# Substitutions in a minibinder against a Sushi domain-containing protein

The target was a Sushi domain-containing protein from Araneus ventricosus.

Target sequence: MTDSAFPITPTEPTTFYCPFPTKEQIPNGRYFYRAPEHTNWKMAPENYPLRFRCSRGFVKKGAVTSVCRDSRWTRSIPKCLAMKCTDPPALLNGSYTLDNGENHPLTIGTKVIYTCDPGYHLHNFADSVTCTLNWDDNDVFWNGTTPGCIFK

Starting binder: QDKLEYLFESESGRKYLIIIKKGATEEEALNNVYLLGEDGKYDENSKNKFSSKEELQEVKDVIKDIFKDPDFKKLFQ

Folding the sequences together gives this model.
């Protein structure tokens, strides 16, 4: 056993790890994973899945999961895209403009401002609706009452 | 054997350990969440230490996603 106990070669650890994605790599997103029994909170172990999710108000585009293999994640990090409202409600005998310009996306916070045609006036108190996040359902809607245009 | 552990880092940068016992409901899992210290340690005093209503909702959403995960269902069938 003398010098025959001397290492044949230095060996690499038998477990491969993957670095968790940085905040910059998944803007508006996060991930979770099942921890191994002997938890390594700094790196994900070989063969464990990393599951992606987006922050509220964002929609995931791309992979739902990735698996750590050979110190690399098997799938690309998904994108988290801002949610958009549908086309604004129409106003009979009137029209609308967007507070952030005609070609701007209909994202959360976009305000629709209504104006009646000549000869009509607004029926109620509000002249606008705003693209708003519904926290409970994690979706977007036009918040406010669409006004009416009443003939003078 | 009788539990699964999940790590989640919130948008604020806080790290949570979610411990789900076999047969637990989503609500029971939500009551078994530990805030991890900078050293990765936790104890009963770190249980359910959410910083805001929004962060609590983040954790609820993660638990829903875990319960829908095919790997979770497979392990606890």
């Amino acid at each position: 056993m003398t010098d025959s106990a001397f290492p044949i070669t230095p060996t690499e650890p038998t477990t491969f790890y993957c670095p968790f994605p940085t905040k910059e790599q998944i803007p508006n997103g996060r991930y979770f994973y099942r921890a191994p029994e002997h938890t390594n909170w700094k790196m994900a172990p070989e063969n464990y899945p990393l599951r992606f999710r987006c922050s509220r108000g964002f929609v995931k585009k791309g992979a739902v999961t990735s698996v750590c293999r050979d110190s690399r994640w098997t799938r690309s990090i998904p994108k988290c895209l801002a949610m958009k409202c549908t086309d604004p409600p129409a106003l009979l005998n009137g029209s609308y403009t967007l507070d952030n310009g005609e070609n701007h996306p209909l994202t959360i916070g976009t305000k629709v401002i209504y104006t009646c045609d000549p000869g009509y006036h607004l029926h109620n108190f509000a002249d606008s609706v705003t693209c708003t996040l519904n926290w409970d359902d994690n979706d977007v809607f036009w918040n406010g009452t669409t006004p009416g245009c009443i003939f003078k | 054997q009788d539990k699964l552990e999940y790590l989640f880092e919130s948008e604020s940068g806080r790290k949570y350990l979610i411990i789900i016992k076999k047969g637990a409901t989503e609500e029971e899992a939500l009551n078994n969440v530990y805030l991890l210290g900078e050293d990765g340690k936790y104890d009963e005093n770190s249980k359910n230490k959410f910083s805001s209503k929004e962060e609590l909702q983040e954790v609820k959403d993660v638990i829903k996603d875990i319960f829908k995960d095919p790997d979770f269902k497979k392990l606890f069938q």

All structures and binding effects described here were predicted by computation, and none was measured.

## Y to F at position 6, E to S at 11, D to S at 71

Computed binding went down relative to the starting binder, which remained the baseline. Without its hydroxyl, binder residue 6 kept target F32 and R34 but lost Y33. The short S11 gave up hydrogen bonds to target R30 and S55, while binder D71 had only grazed the target. Either of the first two losses could have mattered.

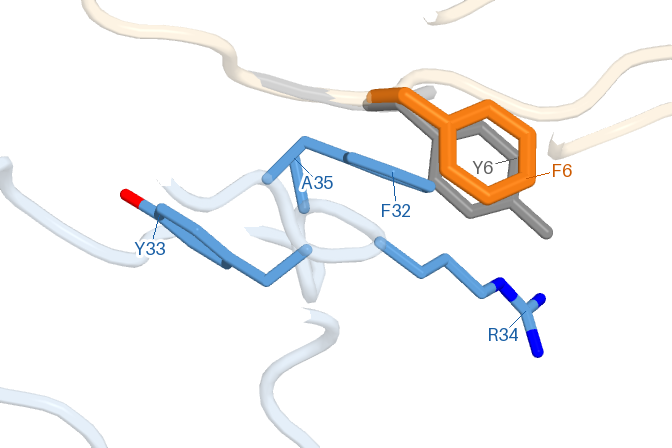
Y to F at position 6 beside target F32, Y33 and R34, with the old side chain gray, the new orange and the target blue. Only one of the repeated predictions is pictured each time, with dashes for its possible hydrogen bonds; a bond that most other predictions lack is treated as absent in the text.

## Y to Q at position 6, E to K at 11, Q to N at 57

This mutant was predicted to diminish binding greatly and could not be placed reliably on the target. Removing the ring that lay against target F32, Y33 and R34 may have hurt, as may putting lysine near the positive target R30 or shortening binder Q57, which had touched target R56 and W135.

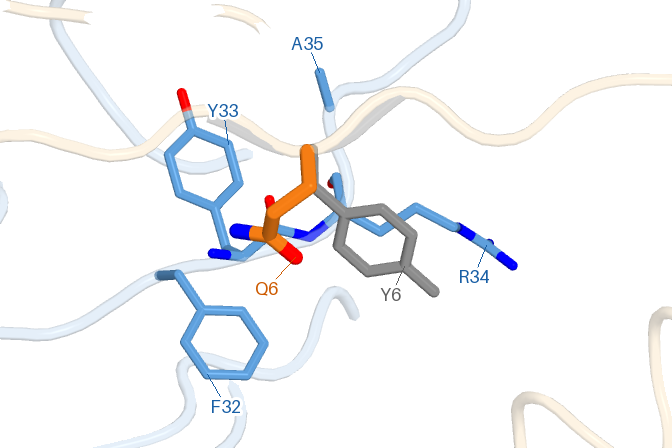
Y to Q at position 6, overlaid on the baseline pose, beside target F32, Y33 and R34.

## Y to E at position 6, D to N at 69

Computed binding fell sharply, leaving no dependable model of the complex. Plausible causes were the loss of the binder's Y6 ring and of the charge that paired its D69 with target R51.

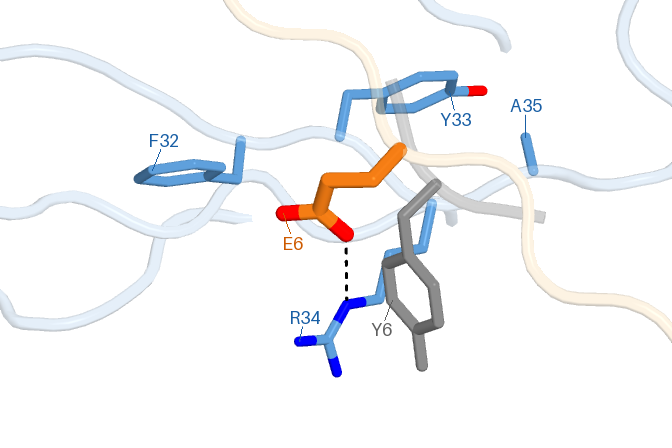
Y to E at position 6 beside target F32, Y33 and R34.

## G to V at position 40, D to Y at 69

These loop substitutions were predicted to be harmful. Binder V40 reached target W41, and binder Y69 rested against target F32 and R51, but the R51 salt bridge disappeared. The added packing may not have repaid the lost charge pair or glycine's flexibility.

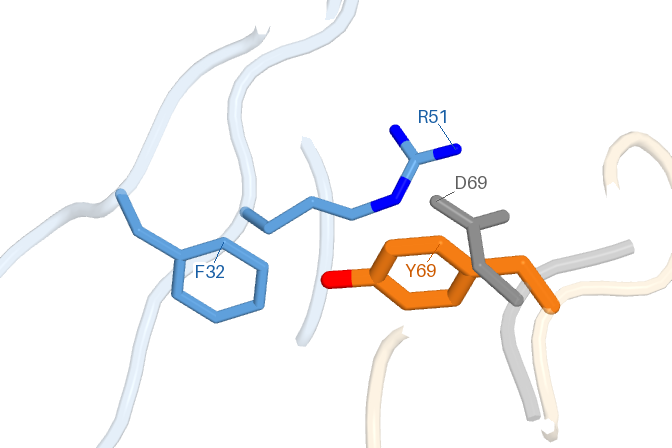
D to Y at position 69 beside target F32 and R51.

## L to Q at position 7, F to I at 8

Computed binding went up, and this mutant became the baseline. In the binder's first strand, L7 had lain against target Y33 and W41. Q7 kept the backbone pairing with Y33, touched target A35, and added hydrogen bonds to target Y33 and T39, which leucine's side chain cannot make. Binder I8 retained target F32 but lost R30. The new hydrogen bonds offered a likely explanation, although neither substitution was tested alone.

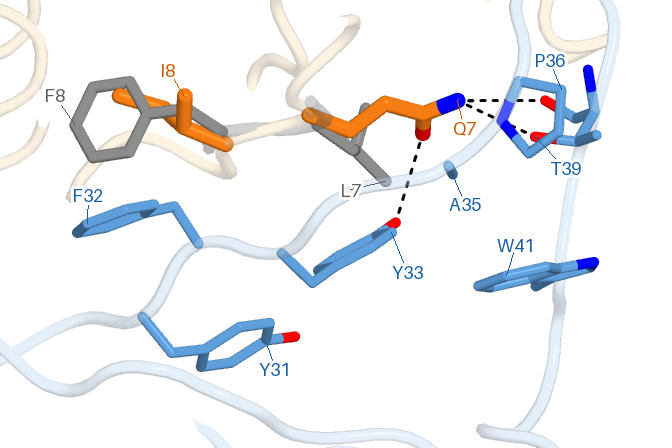
L to Q at position 7 and F to I at 8 beside target F32, Y33, T39 and W41.

## P to D at position 70, F to L at 76

The pair was predicted to be very harmful. Neither position touched the target consistently before or after, so direct contacts did not explain this. The binder's last helix and the preceding loop may have been destabilized.

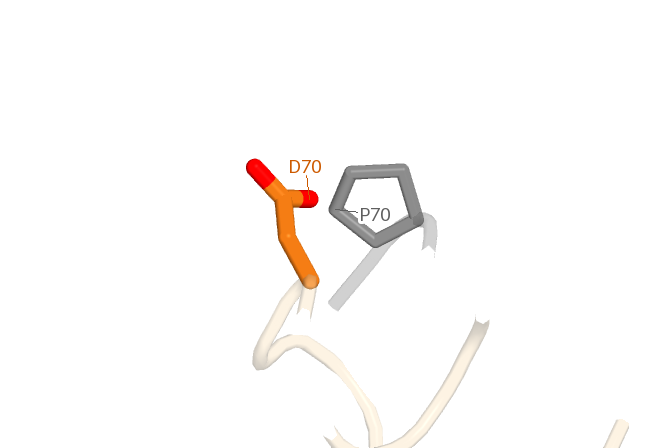
P to D at position 70, with no target residue close enough to draw.

## Y to M at position 6, E to Y at 11, I to Y at 19

Computed binding dropped steeply, and the binder's placement became uncertain. Binder Y6 had contacted target F32 and R34, and binder E11 had hydrogen-bonded to target K23, R30 and S55. Disturbing either site could have been costly, as could extra bulk at position 19 in the second strand.

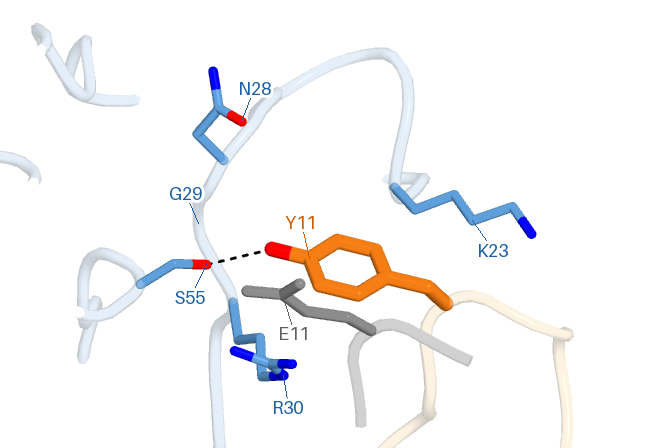
E to Y at position 11 beside target K23, R30 and S55.

## S to D at position 12, Q to Y at 57

This mutant was predicted to be harmless but offered no clear gain, so it was not kept. Binder residue 12 still made no lasting contact. In the second helix, residue 57 exchanged target R56 for W135, perhaps an even trade.

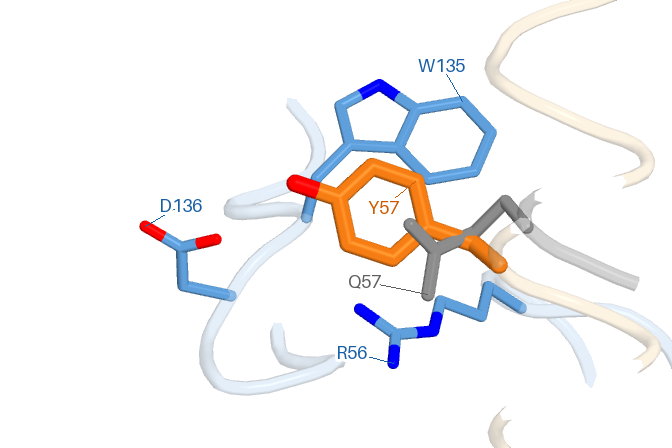
Q to Y at position 57 beside target R56, W135 and D136.

## E to D at position 11, S to D at 12, Q to Y at 57

Together these were predicted to boost binding, and all three entered the baseline. The shorter binder D11 lost hydrogen bonds to target K23, R30 and S55. However, binder E9 gained a salt bridge with K23 and a backbone hydrogen bond to R30, while binder Y57 touched both target R56 and W135. Only position 11 differed from the preceding mutant, so aspartate made the difference in this setting, possibly by making room for E9.

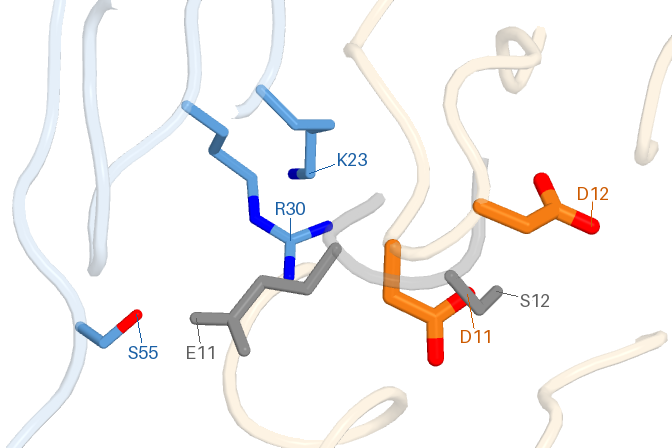
E to D at position 11 and S to D at 12 beside target K23, R30 and S55.

## Q to Y at position 7, D to E at 11

Computed binding went far down. Binder Y7 preserved backbone pairing with target Y33 but lost glutamine's hydrogen bonds to target Y33 and T39. Binder E11 reached target N28 and S55, yet it reversed a favorable substitution, so both changes may have contributed.

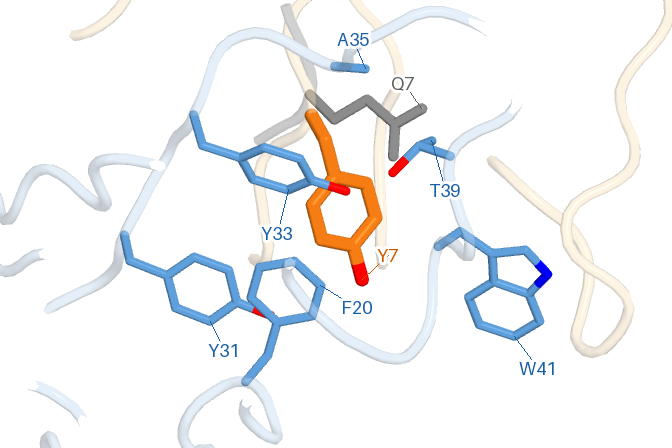
Q to Y at position 7 beside target Y33, A35 and T39.

## Y to R at position 6, E to D at 9, E to D at 55

A large loss of binding was predicted, with no trustworthy bound arrangement. Binder R6 would have placed positive charge near target R34. The shortened acids at 9 and 55 may also have fallen short of their respective salt-bridge partners, target K23 and R30.

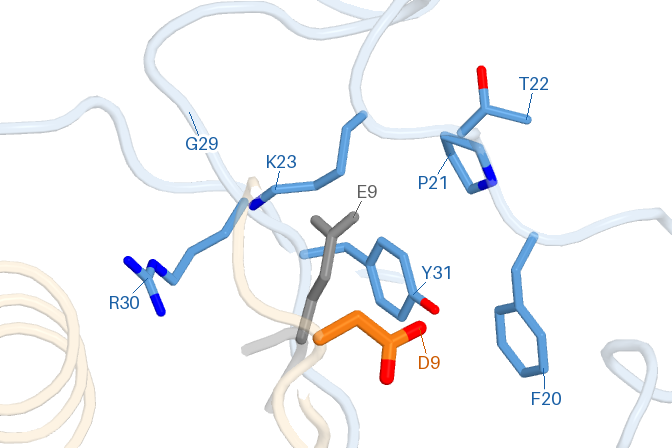
E to D at position 9, overlaid on the baseline pose, beside target K23, R30 and Y31.

## I to P at position 8, D to N at 65

This pair was predicted to diminish binding severely, and no convincing complex emerged. Binder I8 had rested on target R30 and F32, and proline, lacking a backbone NH, could have distorted its strand. Binder N65 lacked the charge for the salt bridge with target R53.

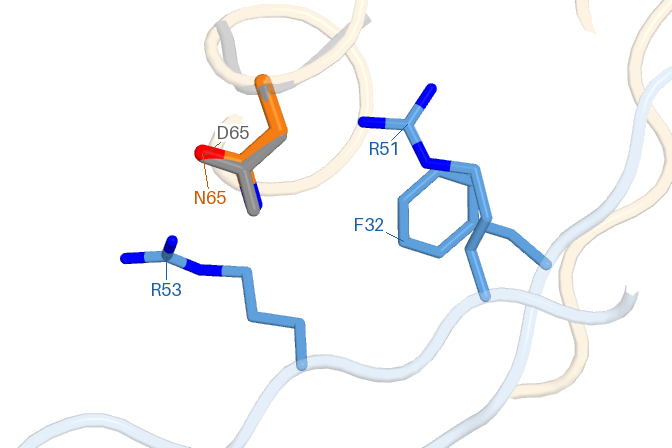
D to N at position 65, overlaid on the baseline pose, beside target F32, R51 and R53.

## K to G at position 3, S to R at 10, D to A at 65

Computed binding declined greatly. The binder lost salt bridges from K3 to target E37, from D65 to target R53, and from the unchanged E9 to target K23. Binder R10 merely brushed target R30. Weaker charge pairing across the interface probably contributed.

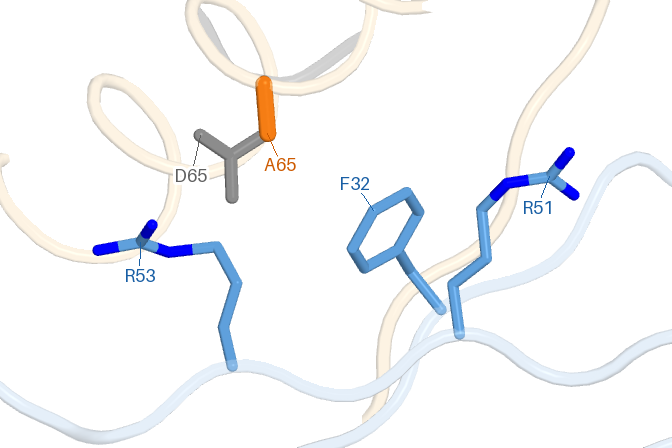
D to A at position 65 beside target F32, R51 and R53.

## D to G at position 69, L to F at 75

Predicted binding was essentially unchanged, and the baseline stayed. Binder G69 lost the salt bridge with target R51, while binder F75 lay against target R34 as leucine had. That bridge therefore seemed dispensable here, although new contacts from binder E5 and Y6 may have compensated.

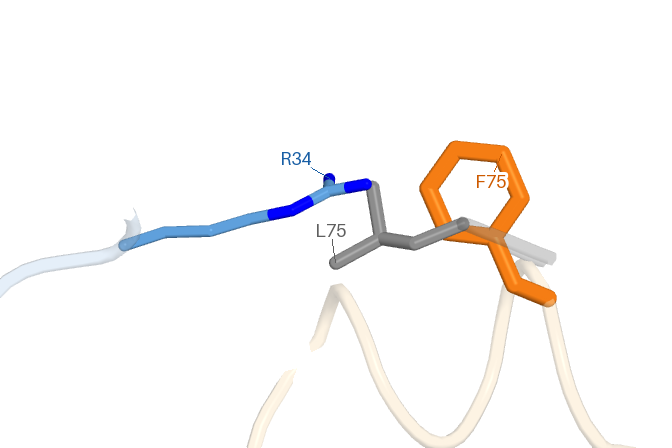
L to F at position 75 beside target R34.

## E to Y at position 5, Q to F at 7

These substitutions were predicted to diminish binding. Binder Y5 replaced a like-charge approach to target E37 with a hydrogen bond, but binder F7 could not make glutamine's side-chain bonds to target Y33 and T39. Binder K3 also lost its salt bridge with E37. The losses apparently outweighed the relief of repulsion.

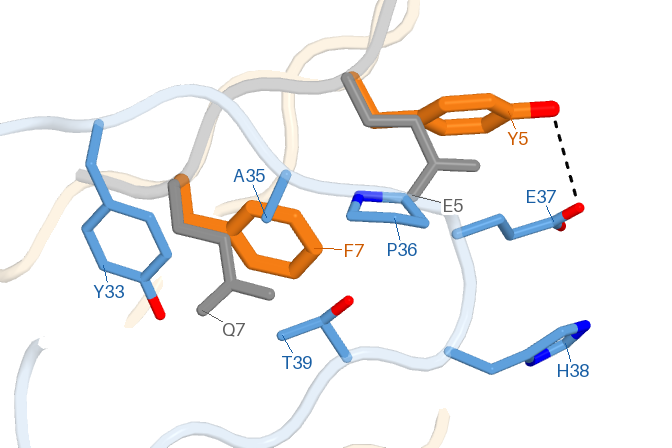
E to Y at position 5 and Q to F at 7 beside target Y33, E37 and T39.

## L to N at position 4, Q to P at 7, I to F at 8

The combination was predicted to be strongly harmful. Binder N4 contacted target R34, but binder P7 lost backbone pairing with target Y33, and binder F8 missed target F32. The binder shifted on the target, plausibly because proline interrupted the strand pairing.

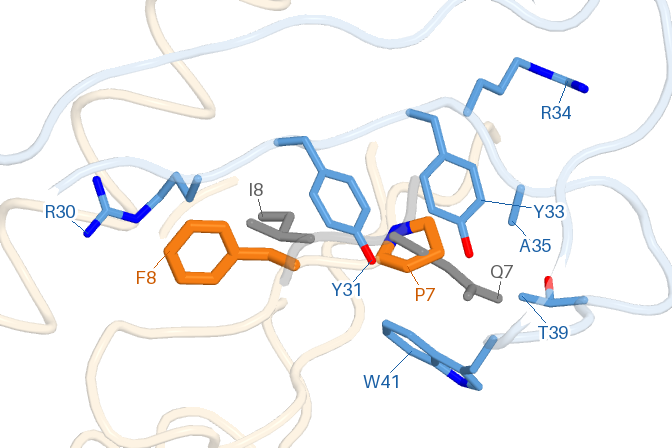
Q to P at position 7 and I to F at 8 beside target R30, Y33, A35 and W41.

## The final design

The best design carried L to Q at position 7, F to I at 8, E to D at 11, S to D at 12 and Q to Y at 57. Its computed binding was far better than the starting binder's, and its interface was modelled with confidence.

Final binder: QDKLEYQIESDDGRKYLIIIKKGATEEEALNNVYLLGEDGKYDENSKNKFSSKEELYEVKDVIKDIFKDPDFKKLFQ

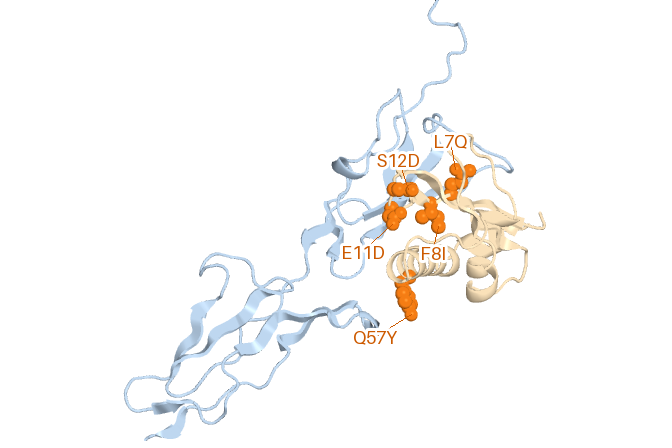
The final complex, with the target pale blue, the binder pale orange and the substituted side chains as orange spheres.

## What this target wanted from a binder

The predictions favored a binder strand paired through the backbone of positions 5, 7 and 9 with target A35, Y33 and Y31. Its preferred side chains were tyrosine at 6 against target R34, a hydrogen-bonding glutamine at 7, and hydrophobic isoleucine at 8, which joined binder V62 and I66 around target F32. A short acid suited position 11, and tyrosine at 57 fitted against target R56 and W135.

Complementary charges surrounded this core. Binder K3 met target E37, while binder E9, E55, D61 and D65 met target K23, R30, R56 and R53, respectively.

The predictions disfavored replacing binder Y6 or D65, putting aromatic rings at 7 or proline in the first strand, and changing P70 and F76 together. Because these substitutions came in combinations, the evidence against any single one remained indirect.